# Designing an antibody Fv against a Rieske domain-containing protein

The target, a Rieske domain-containing protein: MKKITDVKDLKRGASINFEHEGKSYILVKTNNGRIVAYNSVCPHEGGEIVWDGALNKLLCECHLSIFNVDDGSVYKFSSVFDKMDNLTGLKLKIDDNQDIFLI

The starting Fv, with its heavy chain (HC) and light chain (LC) each numbered sequentially: VH: EVQLQESGPGLAKPSQTLSLTCSVTGSSVTTNRANWIRKFPGNKLEYMGYISRRGRTYYNPSLKSQISITRDTSKNHYYLQLNSVTTEDTATYYCARRADNNAFGKVWGTGTTVTVSS VL: DIVLTQSPASLPVSLGQRATISCRASKSIDSGLYDSLHWYQQKPGQPPKPLIYLGSLLVSGVPARFSGSGSGTDFTLNIHPVEEEDAATYYCQHQADGLYTFGGGTKLEIK

The predicted pose of the binder on its target:
């Protein structure tokens, strides 16, 4: 298991980017306090997935595809693509010390 | 909170390479994309390019033969190099990057002015 | 590449009135629920500050008298009522393919 951060260091509506085994990820504490993580590399052109707390969505900052934060489902395609895969959610564990781990 | 501060030579001569630094505090250079923008006399803005959190770069096509954007993760700096400058490269140079919780709300440095003259 | 053309270049306006700033894109911007068209304010001696993003969303802390609208090729920033601190240059910005494009700017002046 990889420790990502403490729960106390992740405020509602905030995100943390992290690396594990050469792959890039994003950890989000949603506005409802739910903690989720996704691969942060957009499948198109290697763009970056970023979090917007006011919108409560994840976005590719290159072409503005938009994803629902709770399950990674596509909310809006960029008009330049025919199809977009959902983001894949990652399994997390929060231990008794309130540390967040990637399983 | 993330803060950005640009620094550079202030004055450069034509044909020189311009080298600028963006110092970052409150966040790592590896957590977000960083952008370089310049403002010319006359208040026109030009986007110069970015370096992604994974170190990949994208440049404005008009600058592609002259520009290099790099970073140093141990010093927590971004760098801009612009080769073979002319007086038309006189500008105020900014680095900017997104705030941690807003995809488009950018934090900008205060800017560093570079004058290119003989 | 998309070119953004702002109008007017200079906009004198009286306190309390409405200021309307136009930004026209040379190609249609991806229309949907949220467009990649953003607005910045720059006061003398300061870096640009974001105002509006994704066409119409207010950046946190921006007064409600600022609003953005439009789609396709035509976008508008409205300020109503105009206050003295709004004297600044305003820029629209588009983001695509990893690159940003700025409009030429509109200088708002209080009469």
């Amino acid at each position: 298991m990889k420790k990502i951060t403490d729960v106390k260091d992740l405020k509602r509506g905030a995100s943390i980017n992290f690396e594990h085994e050469g792959k890039s990820y994003i950890l989000v504490k949603t506005n409802n306090g739910r903690i989720v993580a996704y691969n942060s590399v957009c499948p198109h052109e290697g763009g970056e997935i970023v979090w917007d707390g006011a919108l409560n969505k994840l976005l590719c900052e290159c072409h503005l595809s938009i994803f629902n934060v709770d399950d990674g489902s596509v909310y809006k395609f960029s008009s330049v693509f025919d199809k977009m895969d959902n983001l894949t959610g990652l399994k997390l564990k929060i231990d008794d010390n309130q540390d967040i781990f990637l399983i | 909170e993330v803060q950005l501060q640009e620094s550079g030579p202030g004055l450069a001569k034509p044909s020189q390479t311009l080298s600028l630094t963006c110092s970052v505090t409150g966040s790592s250079v590896t957590t977000n994309r960083a952008n370089w923008i310049r403002k010319f006399p006359g208040n026109k803005l030009e986007y110069m390019g970015y370096i992604s959190r994974r170190g990949r770069t994208y440049y404005n096509p008009s600058l592609k033969s002259q520009i290099s954007i790099t970073r140093d993760t141990s010093k927590n700096h971004y760098y801009l190099q612009l080769n073979s400058v002319t007086t038309e490269d006189t500008a105020t140079y900014y680095c900017a990057r997104r705030a941690d919780n807003n995809a488009f709300g950018k934090v900008w440095g205060t800017g560093t002015t570079v004058t290119v003259s003989s | 590449d998309i070119v953004l053309t702002q109008s007017p270049a200079s906009l004198p306006v009286s306190l309390g009135q409405r200021a309307t700033i136009s930004c026209r894109a040379s190609k249609s911007i991806d229309s949907g629920l949220y467009d990649s068209l953003h607005w910045y304010q720059q006061k003398p001696g300061q870096p640009p500050k974001p105002l509006i993003y994704l066409g119409s969303l207010l950046v946190s802390g921006v007064p409600a008298r600022f609003s953005g609208s439009g789609s396709g090729t035509d976008f508008t920033l409205n300020i109503h009522p105009v206050e003295e601190e709004d004297a600044a240059t305003y820029y629209c910005q588009h983001q695509a393919d990893g690159l940003y494009t700025f409009g030429g700017g509109t200088k708002l002046e209080i009469k």

All structures and effects here come from comparing computer predictions, not from measurements.

## 1. What does HC Asn102→Ser do?

HC Asn102, in CDR-H3, only grazes target Trp51 and Asp52. Predicted affinity is higher, and this mutant becomes the baseline. Serine touches them just as lightly, but HC Asn101 gains contacts with target Ser15 and Trp51, and HC Phe104 with target Leu59. The smaller residue may help its loop settle.

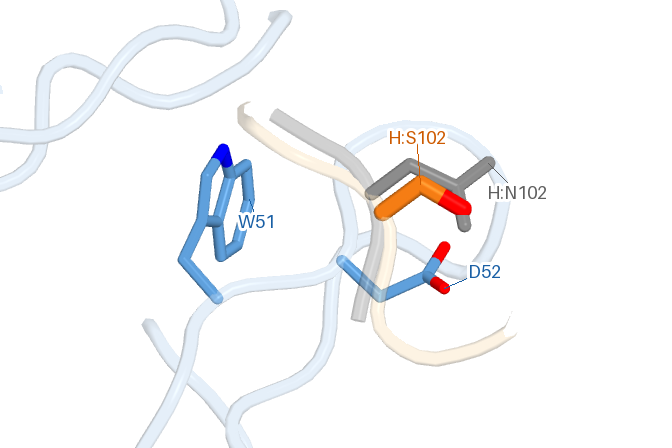
HC Asn102→Ser, with the old side chain gray, the new one orange, and target Trp51 and Asp52 blue. Each close-up shows one of several predicted models, with close polar atoms joined by dashes; the text counts only contacts that most of the models share.

## 2. How does HC Phe104→Leu/LC Tyr53→Leu fare?

HC Phe104 in CDR-H3 rests against target Leu59 and Leu64, while LC Tyr53 in the framework brushes target Ala54 and Leu55. Predicted binding is greatly reduced, so the baseline stays. No reliable pose emerges, leaving no contacts to explain the loss or separate the swaps.

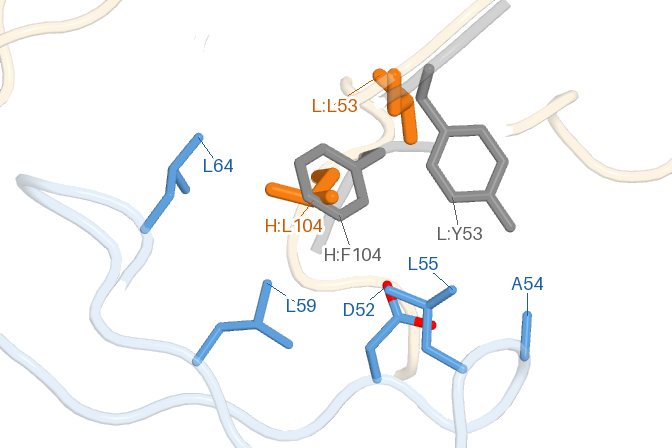
HC Phe104→Leu/LC Tyr53→Leu, with target Ala54, Leu55, Leu59 and Leu64.

## 3. What follows from LC Gly98→Arg?

LC Gly98, in CDR-L3, scarcely reaches target Cys62 and His63. The mutant is expected to be a stronger binder and is carried forward. Arginine lies against both residues and forms a salt bridge with target Glu45, while LC Ser36 and Tyr100 also gain contacts. Filling space that glycine leaves empty probably helps.

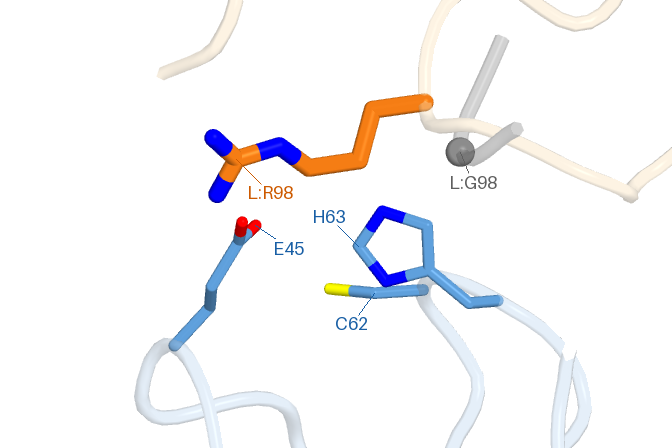
LC Gly98→Arg beside target Glu45, Cys62 and His63.

## 4. What happens with HC Arg33→Tyr?

HC Arg33, in CDR-H1, forms salt bridges with target Glu48 and Glu61. Predicted affinity is lower, and arginine stays. Tyrosine meets target Gly47, Glu61 and Cys62, but the pose shifts and HC Arg53 loses contacts. A neutral ring seems a poor substitute for a positive charge between these acids.

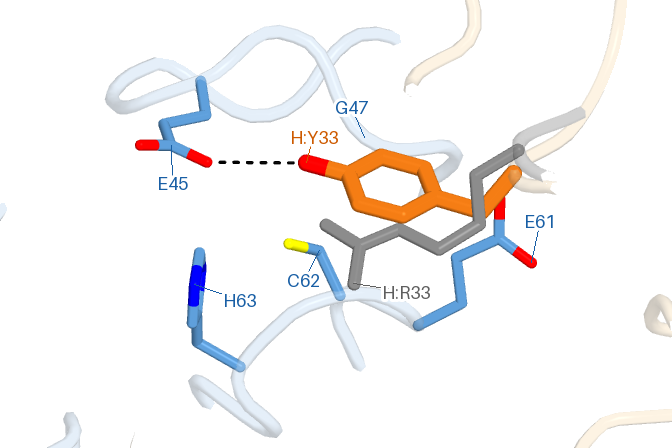
HC Arg33→Tyr near target Gly47, Glu61 and Cys62, with the old binder laid onto the new pose.

## 5. How does LC Ser36→Leu/LC Tyr53→Asn compare?

LC Ser36, in CDR-L1, touches target Leu64 and hydrogen-bonds to target Lys76, while LC Tyr53 skims target Asp52 and Ala54. The pair reduces predicted binding and is dropped. Leucine keeps only the Leu64 contact, asparagine finds no steady partner, and LC Asp30 loses its salt bridge to Lys76. Lost polar contacts may be responsible, though this mutant cannot single out either swap.

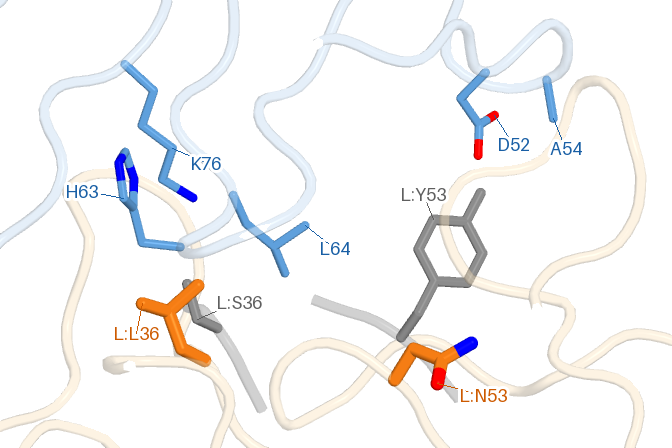
LC Ser36→Leu/LC Tyr53→Asn, with target Asp52, Ala54, Leu64 and Lys76.

## 6. What is the effect of HC Thr31→Asp?

HC Thr31, in CDR-H1, makes only glancing contact with target Asn17. Predicted binding is essentially unchanged, and the baseline stands. Aspartate is equally peripheral, and gains and losses elsewhere may cancel.

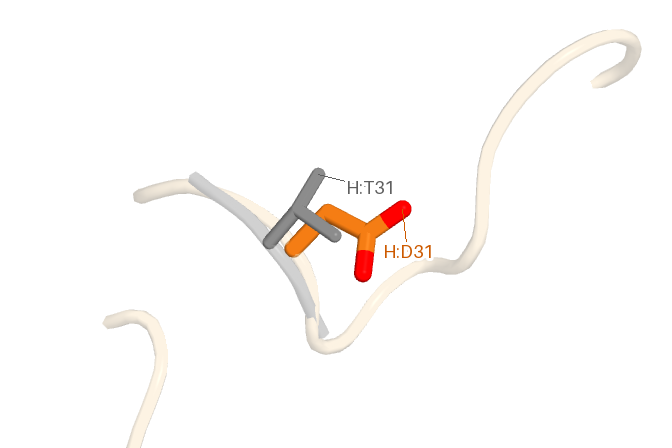
HC Thr31→Asp, with no target residue close enough to draw.

## 7. What comes of HC Arg98→Asn?

HC Arg98, in CDR-H3, leans on target Val50. Predicted affinity stays about level, so the swap is not kept. Asparagine hydrogen-bonds to target Glu61, and CDR-H2 gains hydrogen bonds, perhaps offsetting the lost packing and a lost salt bridge from HC Arg33 to target Glu48.

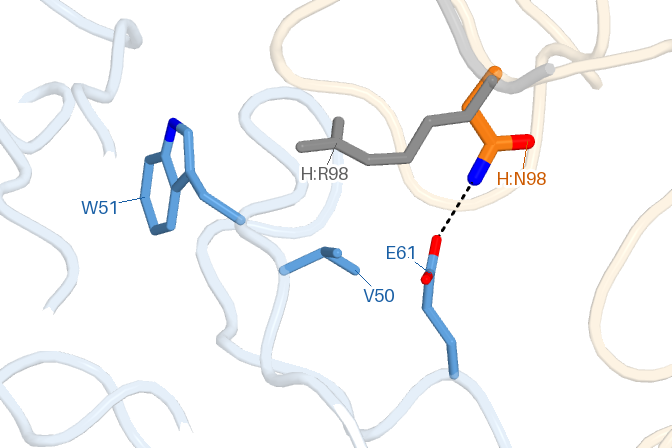
HC Arg98→Asn near target Val50, Trp51 and Glu61.

## 8. How does LC Tyr100→Asn turn out?

LC Tyr100, in CDR-L3, hydrogen-bonds to the backbone of target Glu61 and Cys62 and sits against the latter. The mutant is expected to bind about as well as the baseline, which stays. Asparagine hardly reaches Cys62, but HC Tyr50 now touches that residue and may compensate.

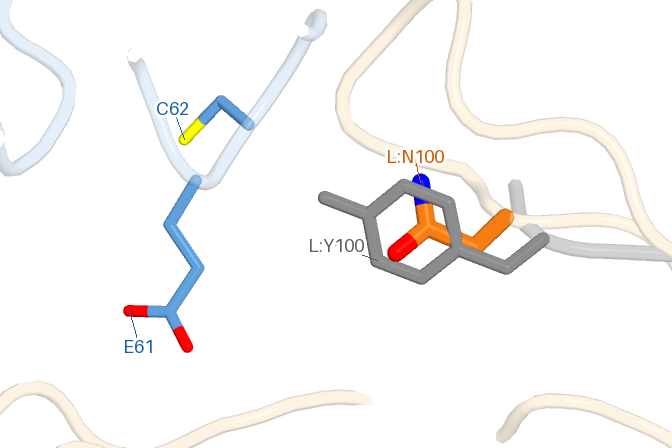
LC Tyr100→Asn beside target Glu61 and Cys62.

## 9. What does HC Phe104→Leu do alone?

The HC Phe104 ring contacts target Leu59 and Leu64. Predicted binding is about the same, and phenylalanine is retained. Leucine still reaches Leu64, while HC Ala103 picks up target Val50 and Leu59. The large loss in mutant 2 therefore probably reflects LC Tyr53→Leu or the combination, although the baseline has since changed.

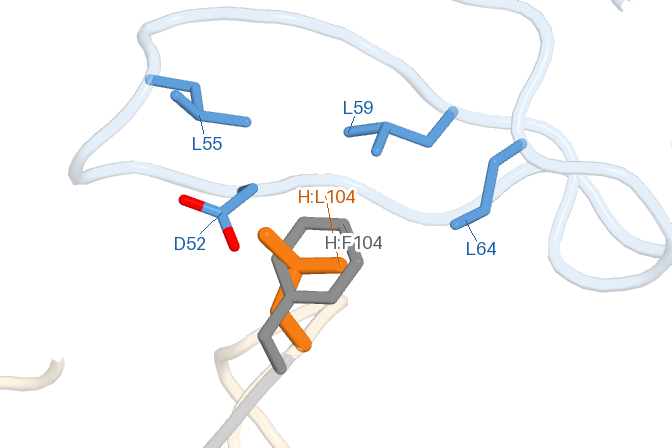
HC Phe104→Leu among target Asp52, Leu55, Leu59 and Leu64.

## 10. What does LC Ser36→Leu do alone?

LC Ser36 lies against target Leu64 and hydrogen-bonds to target Lys76. This mutant is expected to be a weaker binder and is set aside. Leucine preserves the packing but cannot make the hydrogen bond, and LC Asp30 again loses Lys76. A greasy side chain seems ill suited beside this lysine, which could suffice to explain mutant 5.

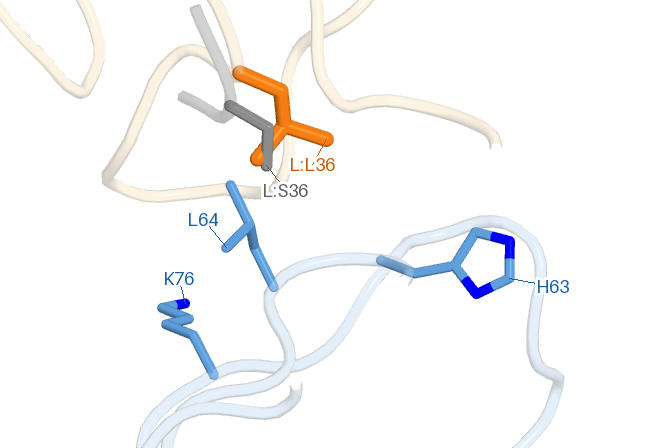
LC Ser36→Leu near target His63, Leu64 and Lys76.

## 11. What happens with HC Arg53→Glu?

HC Arg53, in CDR-H2, rests on target Asn17 and Glu48 and forms hydrogen bonds with target Ser40 and Glu48. Reversing the charge lowers predicted affinity, so the baseline holds. Glutamate lands near target Glu48 and Glu61, making repulsion the likely cause. HC Asn101 also loses contacts.

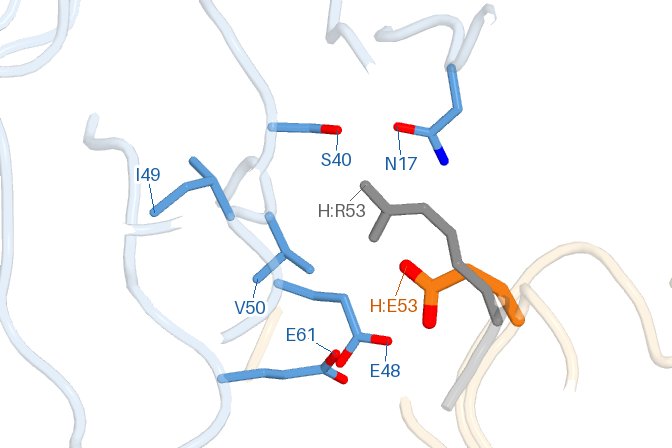
HC Arg53→Glu among target Asn17, Ser40, Glu48 and Glu61.

## 12. How does LC Arg98→Gln fare?

LC Arg98 pairs with target Glu45 and covers target Cys62 and His63. Predicted affinity hardly moves, and arginine remains. Glutamine gives up the salt bridge yet still lies against Cys62, suggesting that mutant 3 owes more to packing than to charge.

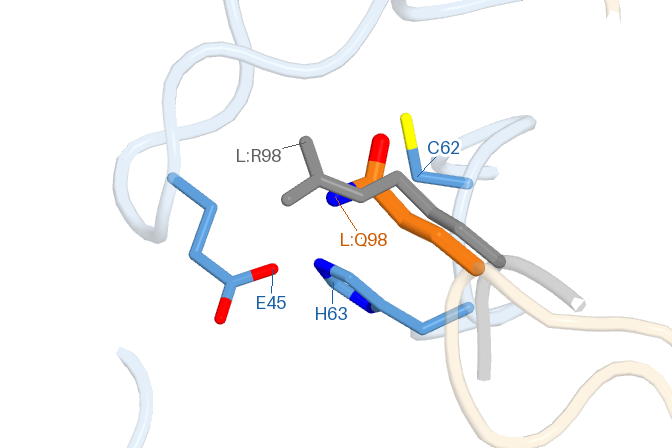
LC Arg98→Gln beside target Glu45, Cys62 and His63.

## 13. What follows from HC Ala103→Tyr/LC Asp97→Asn?

HC Ala103, in CDR-H3, touches target Asp52 and bonds to it through its own backbone. LC Asp97, in CDR-L3, grazes target Cys62 and His63. Predicted binding is improved, and both swaps join the baseline.

Tyrosine keeps the Asp52 contacts and spreads across target Val50, Leu59, Glu61 and Leu64, while asparagine makes a backbone-to-backbone hydrogen bond with Cys62. Covering a largely hydrophobic patch and removing a negative charge near an acidic surface could both help, so neither swap can be credited alone.

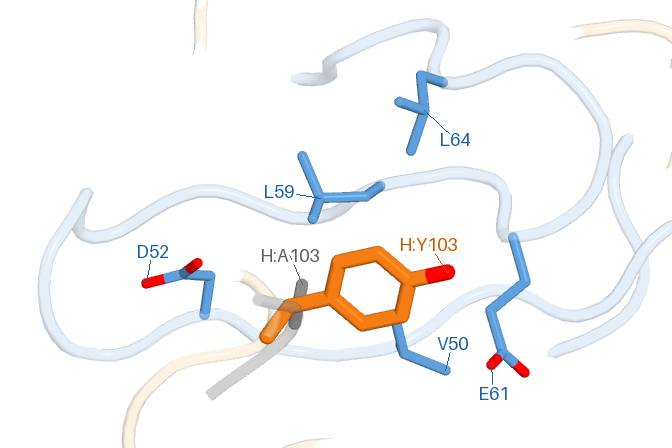
HC Ala103→Tyr among target Val50, Asp52, Leu59, Glu61 and Leu64.

## 14. What is the effect of LC Ser36→Glu?

In this baseline, LC Ser36 contacts only target Leu64. Predicted binding is effectively unchanged, and serine stays. Glutamate forms a salt bridge with target Lys76 and hydrogen bonds with target Ser79, but LC Asp30 and Tyr34 lose their bonds to Lys76. The lysine appears simply to trade partners.

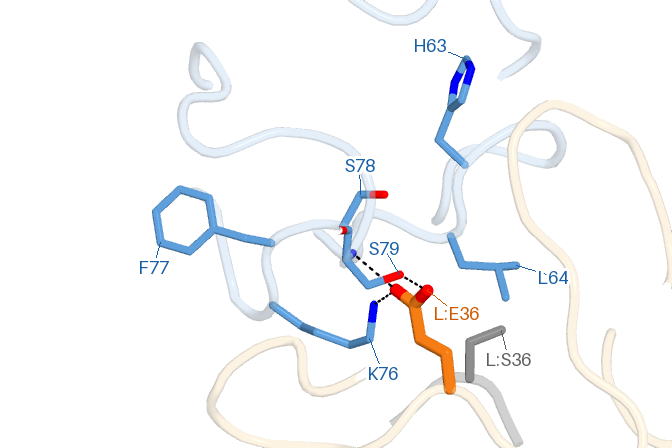
LC Ser36→Glu near target Leu64, Lys76 and Ser79.

## 15. What comes of LC Leu33→Gly?

LC Leu33, in CDR-L1, only brushes target Lys76. Predicted affinity is much the same, and the swap is not adopted. Glycine makes similarly faint contact, so the leucine side chain probably contributes little.

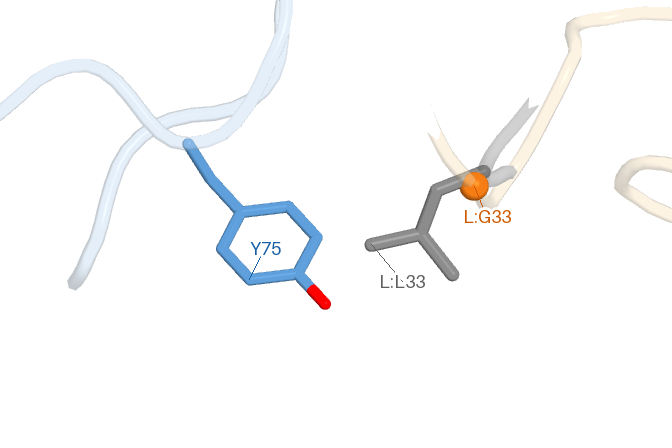
LC Leu33→Gly beside target Tyr75.

## Which design comes out best?

The best design carries HC Asn102→Ser/HC Ala103→Tyr/LC Asp97→Asn/LC Gly98→Arg. It is expected to be a much stronger binder than the starting Fv, and its interface is modelled with moderate confidence.

Its sequence: VH: EVQLQESGPGLAKPSQTLSLTCSVTGSSVTTNRANWIRKFPGNKLEYMGYISRRGRTYYNPSLKSQISITRDTSKNHYYLQLNSVTTEDTATYYCARRADNSYFGKVWGTGTTVTVSS VL: DIVLTQSPASLPVSLGQRATISCRASKSIDSGLYDSLHWYQQKPGQPPKPLIYLGSLLVSGVPARFSGSGSGTDFTLNIHPVEEEDAATYYCQHQANRLYTFGGGTKLEIK

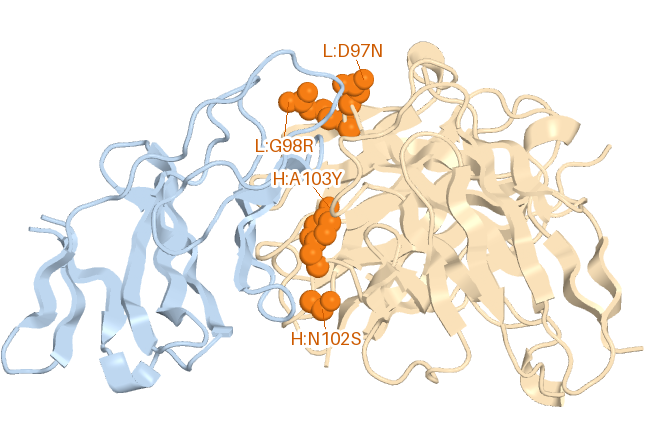
The whole complex, with the target pale blue, the binder pale orange, and side chains that differ from the start as orange spheres.

## What does this target want from a binder?

The predictions favor positive charge facing target Glu48 and Glu61, supplied by HC Arg33 and Arg53. They also favor hydrophobic cover over target Val50, Leu59 and Leu64, provided by HC Tyr103 (tested only together with LC Asn97) and by phenylalanine or leucine at HC 104. Serine is preferred to asparagine at HC 102. LC 98 benefits from a side chain that reaches target Cys62, whether arginine or glutamine, and LC 36 suits a polar residue beside target Lys76.

The swaps to avoid, by these predictions, are tyrosine at HC 33, glutamate at HC 53, leucine at LC 36, and leucines at HC 104 and LC 53 together.